Student: The target is a bacterial DUF1828 domain-containing protein: MICTTIISKVGFECFPIGEGLLRIISPFTYGNDGEHVGAFIQQISDGSYKISDQGDTLLNMEARGITLNQRQLDILRSVLAHEGVELNERGEILKWAREESELEQAISDIIRASILASNGKLSSKSAITMGN

The starting antibody Fv, with heavy (HC) and light (LC) chains each numbered sequentially, is: VH: QVQLQQSDAELVKPGASVKISCKASGYNLTEDIAHWVKQKPEQGLEWIGYIYAEYGLIKYNEKFKGKATLTADKSSSTAYMQLNSLTSEDSAVYFCKMENGDYWGQGTTLTVSS VL: DIVMTQSQKFMSTSLGNRVSVTCKASQNVGNFVAWFQQKPGQSPKTLIYSASTRASGVPDRFTGSGSGTDFTLTINNVQSEDLAEYFCQQDLSSYLTFGGGTKLEIK

Structure prediction before any mutation:
């Protein structure tokens, strides 16, 4: 599993951080001056891959004062499923890939989903507070 | 700038159906979550459900499943709630409310009279 | 599901006084409680969210407190325009529920 064969988009960085584990950093950020949106690629023993944000998006939202209640988390999970990614009980945005040829699209899906979640359309307001 | 305009009061017979509208100006409500709330005199507020039209997501309070049907139209920025098989228990003021911001419709009074 | 109980249906007070409207949740809802004001013939208006945060444009004389199961809306220096019904609401769960309301009358 080699970075140069997985992603070739301008502005993306990829580096190994462990056995069977890659870190992807996109050119997009959480907000104007925030951390870069990224992903982790974990190779699984059966030859498949887990692509996830390892919970970074929800954690970043919390650091910005945005905490989703259970109702809002349920809505976000449904929105992310519509976008082809999962939100698990640990707060990870994730997708599975069967083979290496699927990784570039999966990375794109995770990055796009993370940006969608963080942009405030499902911000952590009470049912009646504003999200602008 | 954002205003939610609901349809006019309705007087209907038991057993009929009614469709209440909620039109947003200054904002396309299908890009946000629209809630519907029922208010009977002396009984307070009950949440009916929501629609998030952009993603095709609809959720109902179990009490209102089969009674209420939520739809929306993106081109007109309008949410709709249809109430079926009306009885006197459905007589109430109905509000639409957007998830984001403190934006409420003015309310639609429904009277079911024999 | 989660029942929000406002034990006082009516309260009466005089201008300038301090009143407290209480709300009890049937289970722990953390700080996921909002308070609404509804004046006669009008739509509800958000006063407090997250138990203690005032919504934009709400006067300082409105304060919210509490967490878990017991919540209080306090109105200091009551004004004539505070004649309204006040509702609490939880939004922790997927099904939103409201308290039964407390009508404030001003003598």
């Amino acid at each position: 599993m080699i970075c140069t064969t997985i992603i070739s988009k301008v502005g993306f960085e990829c580096f190994p951080i462990g056995e069977g584990l890659l870190r992807i950093i996109s050119p997009f950020t959480y907000g104007n001056d925030g951390e870069h949106v990224g992903a982790f690629i974990q190779q699984i023993s059966d030859g498949s891959y887990k692509i996830s944000d390892q919970g970074d998006t929800l954690l970043n939202m919390e650091a910005r004062g945005i905490t989703l209640n259970q109702r809002q988390l349920d809505i976000l999970r449904s929105v992310l499923a519509h976008e082809g990614v999962e939100l698990n009980e640990r707060g990870e945005i994730l997708k599975w890939a069967r083979e290496e040829s699927e990784l570039e699209q999966a990375i794109s899906d995770i990055i796009r989903a993370s940006i969608l979640a963080s942009n405030g359309k499902l911000s952590s307001k009470s049912a009646i507070t504003m999200g602008n | 700038q954002v205003q939610l305009q609901q349809s006019d009061a309705e007087l209907v017979k038991p057993g009929a159906s009614v469709k209440i509208s909620c039109k947003a100006s200054g904002y396309n409500l299908t890009e946000d979550i629209a809630h519907w709330v029922k208010q009977k005199p002396e009984q307070g507020l009950e949440w009916i459900g929501y629609i998030y039209a952009e993603y095709g997501l609809i959720k109902y309070n179990e009490k209102f499943k089969g009674k209420a049907t939520l739809t929306a139209d993106k081109s007109s920025s309008t949410a709709y709630m249809q109430l079926n098989s009306l009885t006197s228990e459905d007589s109430a003021v109905y509000f639409c409310k957007m998830e984001n911001g403190d934006y409420w419709g003015q309310g639609t009074t429904l009277t079911v009279s024999s | 599901d989660i029942v929000m109980t406002q034990s006082q249906k009516f309260m009466s007070t005089s201008l300038g006084n301090r009143v407290s409207v209480t709300c009890k949740a049937s289970q722990n809802v953390g700080n996921f409680v909002a308070w609404f004001q509804q004046k006669p013939g009008q739509s509800p208006k958000t006063l407090i969210y997250s138990a203690s945060t005032r919504a934009s444009g709400v006067p300082d004389r409105f304060t919210g407190s509490g967490s878990g199961t017991d919540f209080t809306l306090t109105i200091n220096n009551v004004q004539s325009e505070d004649l309204a019904e006040y509702f609490c609401q939880q939004d922790l769960s997927s099904y939103l529920t409201f308290g039964g309301g407390t009508k404030l009358e001003i003598k």

Tutor: Every structure here, and every gain, loss or lack of change, is a computational estimate rather than a measurement.

Student: The first step makes two substitutions, HC Y55→W and LC F32→A. The tyrosine rests against the target's V79 and H82, the phenylalanine against its N69. What happens?

Tutor: Predicted binding is essentially unchanged, so the starting design remains the template. The pose shifts, and HC W55 also reaches the target's E83 and L116, while LC A32 only grazes N69. A gain at one site may offset a loss at the other.

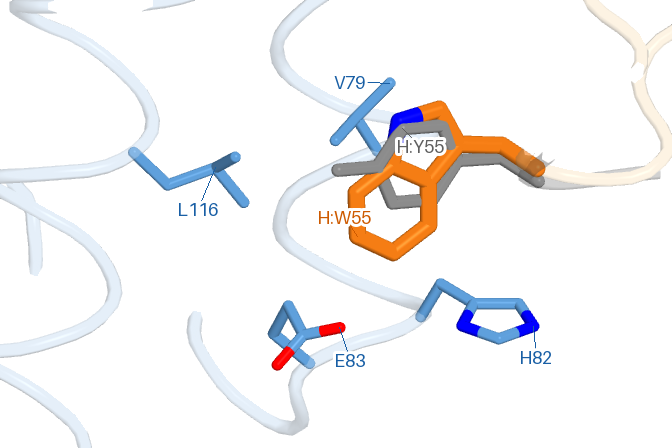
HC Y55→W beside target V79, H82, E83 and L116, with the old side chain gray, the new one orange and the target blue. Throughout, dashed lines are the polar contacts of just the one model drawn; a bond that most other predictions lack is treated as absent in the text.

Student: Next come HC Y52→R, where the ring lies against the target's I75, V79 and L122, and LC L96→R, where leucine meets the target's R71.

Tutor: The model gives a large loss and no reliable pose, so both are dropped. Plausibly, one arginine puts charge on a hydrophobic patch and the other repels R71, but their effects cannot be separated.

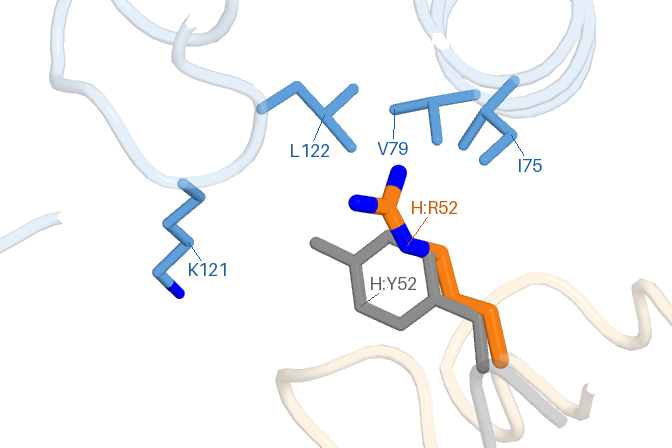
HC Y52→R, overlaid on the template's pose, with target I75, V79, K121 and L122.

Student: What about LC D91→Y? This CDR-L3 aspartate hydrogen-bonds to the target's N69 and forms a salt bridge with its R71.

Tutor: That variant is far less likely to bind, by the model, and is discarded. It cannot be placed with confidence. Tyrosine removes the charge that pairs with R71 and probably crowds a polar site.

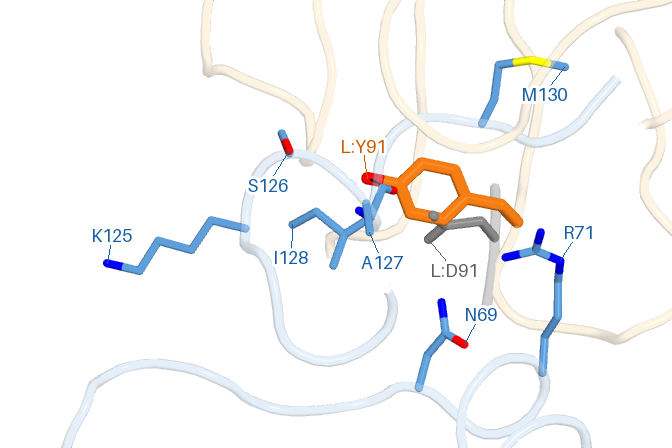
LC D91→Y amid target N69, R71 and K125 to I128.

Student: And LC D91→E with LC S94→E? The aspartate holds the target's N69 and R71, and the serine just brushes its R71 and D74.

Tutor: Predicted binding is reduced, again without a trustworthy pose, and the template stays. Glutamate keeps the charge at LC 91 but may be too long, while at LC 94 it could repel the target's D74.

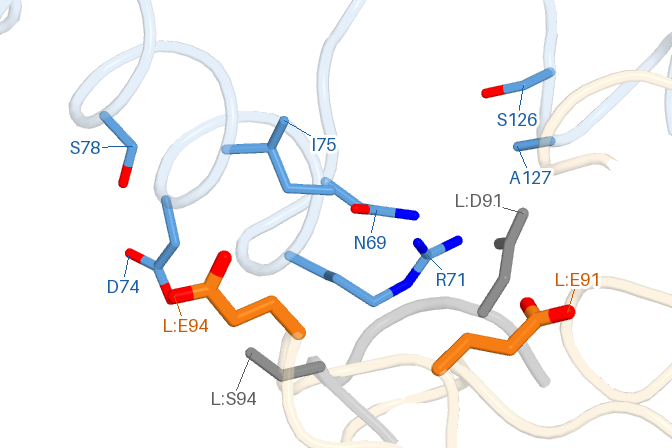
LC D91→E and S94→E near target N69, R71, D74 and I75.

Student: Now LC L92→N. The leucine's backbone hydrogen-bonds to the backbone of the target's R71.

Tutor: This is a predicted gain and becomes the template. LC N92 only skims the target's N69 and Q70, without that backbone bond, while LC Y49 picks up target M130. Asparagine may suit these polar surroundings, though the contacts do not really explain the gain.

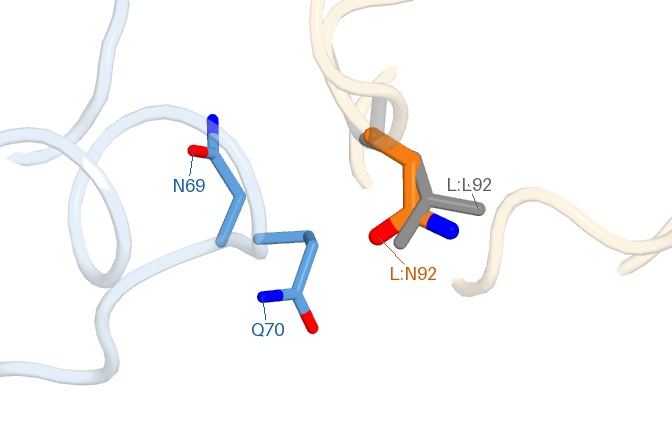
LC L92→N beside target N69 and Q70.

Student: LC A55→Q changes a CDR-L2 residue with no consistent target contact. Does that matter?

Tutor: The modelled interaction stays about the same, and the substitution is not kept. The glutamine reaches N132, the target's last residue, but touching a chain end seems to add little.

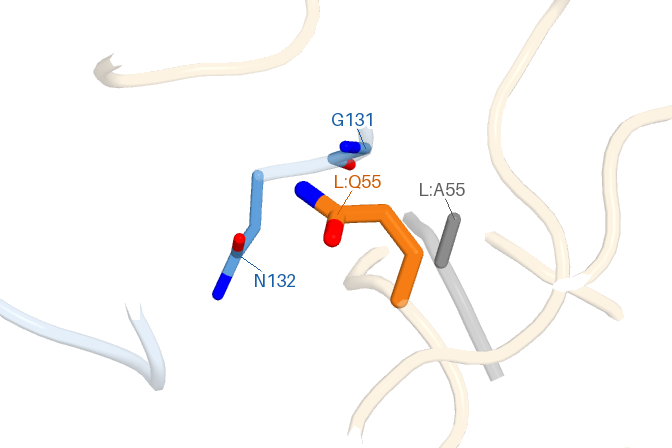
LC A55→Q near target G131 and N132.

Student: Then HC I33→S with LC S50→H. The isoleucine sits against the target's I75, and the serine has no lasting contact.

Tutor: The pair is expected to reduce affinity and is left behind. HC S33 scarcely reaches I75, HC Y52 loses target V79, and LC Y49 loses target M130. LC H50 meets target K125 and LC N92 gains a backbone bond to target Q70, but thinner hydrophobic packing probably outweighs these.

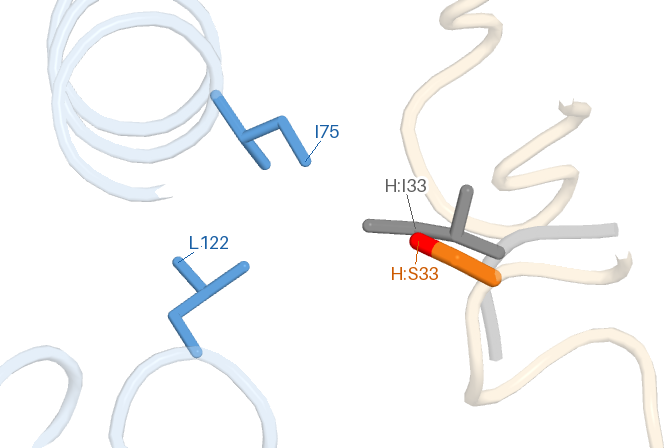
HC I33→S with target I75 and L122.

Student: How about LC D91→N with LC N92→T? The aspartate bonds to the target's N69 and R71, and the asparagine lightly touches its N69 and Q70.

Tutor: The modelled interaction gets weaker, so neither is retained. LC T92 makes a backbone bond with R71, but LC N91 keeps only its backbone bond to N69. An amide of aspartate's size cannot form the salt bridge, a likely cost, although the threonine may share the blame.

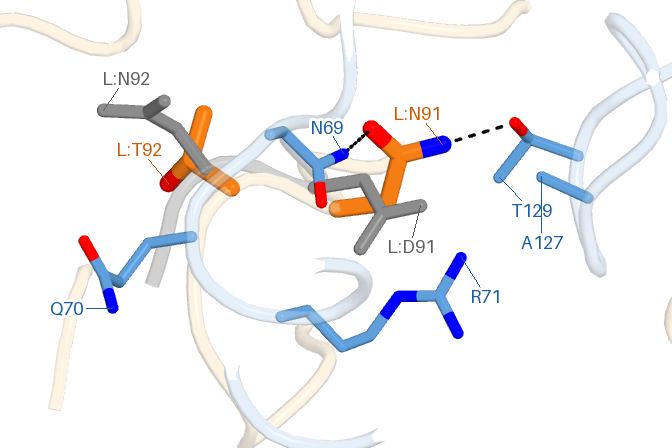
LC D91→N and N92→T around target N69, Q70, R71, A127 and T129.

Student: The next step combines LC F32→W, at the CDR-L1 ring touching the target's N69, with LC A55→Q, where alanine makes no regular contact.

Tutor: Predicted binding is improved, and both enter the template. LC W32 spreads over the target's T67, L68 and N69. The pose shifts, HC L57 gains target V79, and LC Y49 leaves target M130. LC Q55 has no stable contact and was neutral alone, so the broader ring is the likely cause.

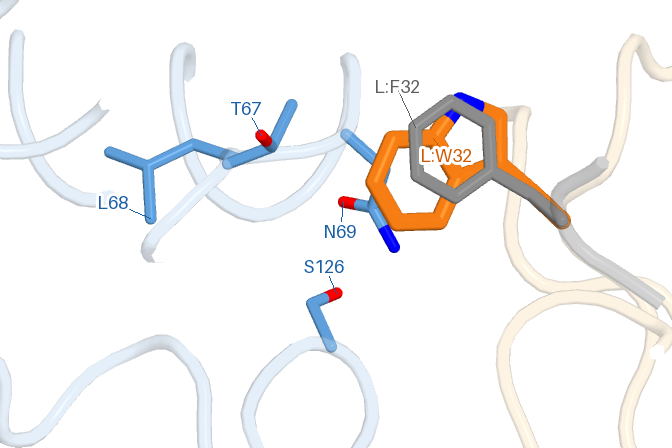
LC F32→W beside target T67, L68, N69 and S126.

Student: What of HC Y50→F with LC W32→T? The tyrosine contacts the target's I75, and the tryptophan covers its T67 to N69.

Tutor: A predicted loss follows, and the template stands. HC F50 still meets I75, but LC T32 reaches only N69. Reduced coverage of that loop is a reasonable explanation, though the missing tyrosine hydroxyl could also matter.

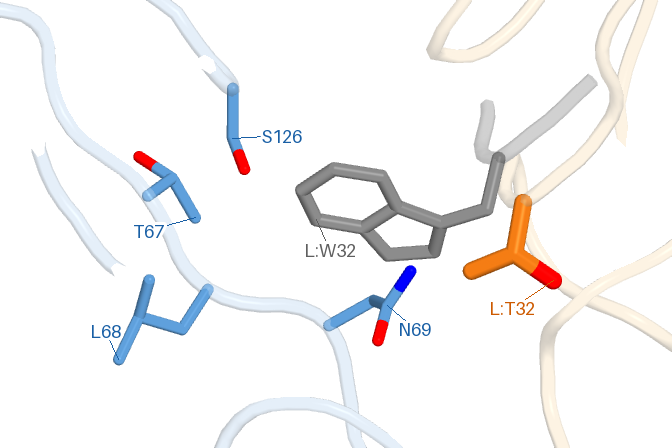
LC W32→T with target T67, L68, N69 and S126.

Student: Now LC Q89→D and LC L96→D. The glutamine has no persistent contact, and the leucine leans on the target's R71.

Tutor: This design is less likely to bind, by the model, and is set aside. The pose moves and LC D96 forms a salt bridge with R71, while LC D89 finds no target partner. HC E99 and LC D91 already serve that arginine, so more acids may bring repulsion and a cost of shedding water, while giving up leucine's packing.

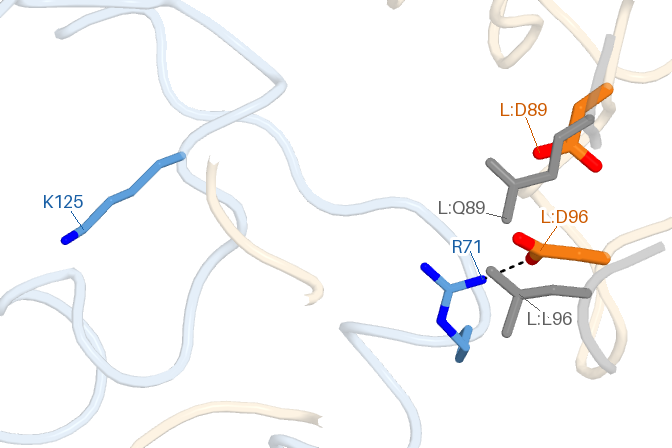
LC L96→D and Q89→D near target R71 and K125.

Student: And LC S93→V, where the serine only grazes the target's R71?

Tutor: No clear change in affinity is predicted, so serine stays. Valine touches R71 just as lightly. Elsewhere, HC N100 gains target A127 and LC N92 bonds to the backbone of target Q70, while HC L57 loses target V79, perhaps an even trade.

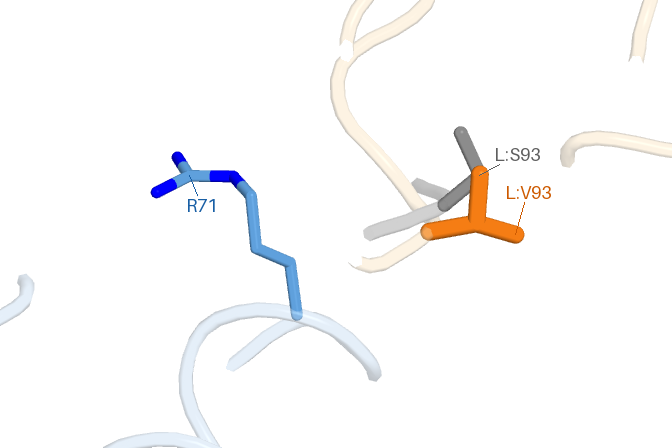
LC S93→V beside target R71.

Student: LC Y95→P replaces a CDR-L3 residue that has no steady contact with the target. What follows?

Tutor: It is expected to enhance affinity and joins the template. Proline makes no steady contact either, but LC D91 gains a backbone hydrogen bond to the target's R71. Because proline restricts the backbone, it may hold the loop in a shape that suits this site.

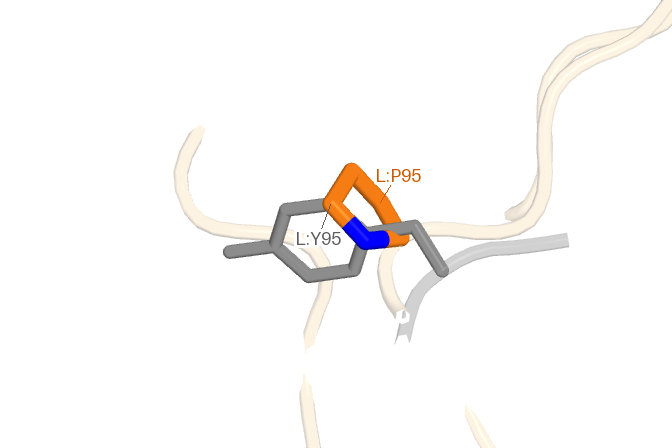
LC Y95→P, with no target residue close enough to draw.

Student: Next is LC S94→T, at another serine that brushes the target's R71.

Tutor: Predicted binding holds roughly level, and the template is unaltered. Threonine sits more snugly against R71, but the pose shifts and HC L57 loses target V79. An added methyl group seems to offer little overall.

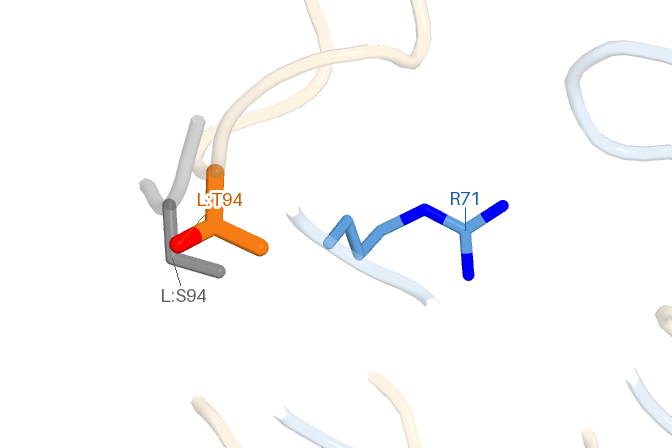
LC S94→T beside target R71.

Student: What about LC S93→V together with LC S94→W? Both serines have only glancing contact with the target's R71.

Tutor: The modelled interaction gets stronger, and both are carried forward. LC W94 lies against the target's R71, D74 and I75 and hydrogen-bonds to D74. LC V93 and N92 settle against target Q70, although HC E99 loses a hydrogen bond to target Q72. Tryptophan probably contributes most, since its indole offers both a broad face and a hydrogen-bond donor. Valine alone was neutral on an earlier template, but may help here.

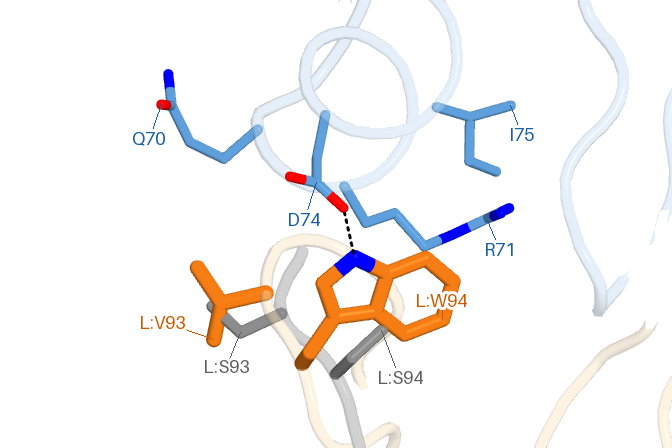
LC S94→W and S93→V with target Q70, R71, D74 and I75.

Student: And HC A53→P with LC G30→N? Neither original residue keeps a target contact.

Tutor: The prediction shows no real difference, so neither is adopted. The new residues also lack steady contacts, and proline brings no evident benefit in this loop.

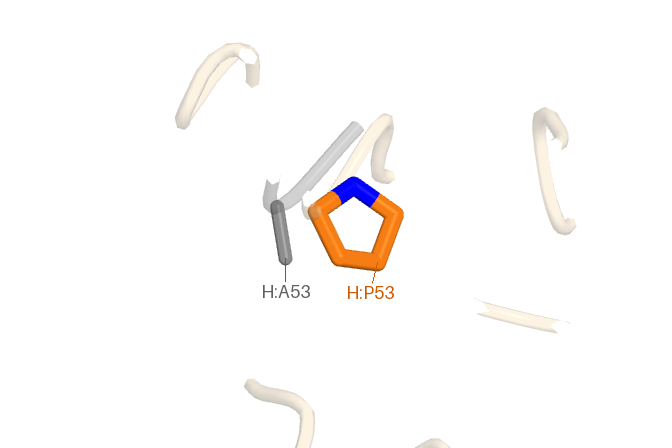
HC A53→P, with no target residue near enough to show.

Student: Which design comes out best, and what does this target want?

Tutor: The best carries LC F32→W, A55→Q, L92→N, S93→V, S94→W and Y95→P. It has a confidently modelled interface and is predicted to bind far better than the start: VH: QVQLQQSDAELVKPGASVKISCKASGYNLTEDIAHWVKQKPEQGLEWIGYIYAEYGLIKYNEKFKGKATLTADKSSSTAYMQLNSLTSEDSAVYFCKMENGDYWGQGTTLTVSS VL: DIVMTQSQKFMSTSLGNRVSVTCKASQNVGNWVAWFQQKPGQSPKTLIYSASTRQSGVPDRFTGSGSGTDFTLTINNVQSEDLAEYFCQQDNVWPLTFGGGTKLEIK

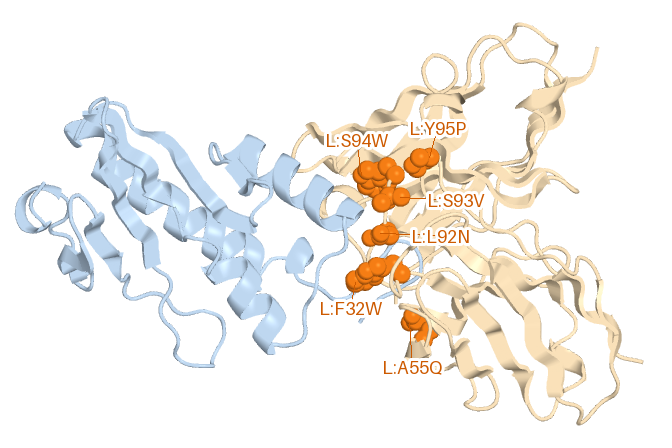
The final complex, with the target pale blue, the binder pale orange and the substituted side chains as orange spheres.

Tutor: The predictions favor surrounding the target's R71 with acids at LC D91 and HC E99 and nonpolar packing from LC L96. Aspartate looks especially suited to LC 91, where it also bonds to target N69 and T129.

On the target's helical face, they favor hydrophobic and aromatic side chains: HC I33, Y50 and Y52 around I75, and HC Y52, Y55 and L57 around V79. Tryptophans extend the contact, at LC 32 over the target's T67 and N69, and at LC 94 over its R71, D74 and I75. In CDR-L3, LC N92 and V93 meet target Q70, while P95 may set the loop's shape.

The predictions argue against replacing LC D91. With less certainty, since these substitutions came in pairs, they also discourage charge at HC 52 or LC 96, extra acids near the target's R71 and D74, and small polar residues at HC 33 or LC 32.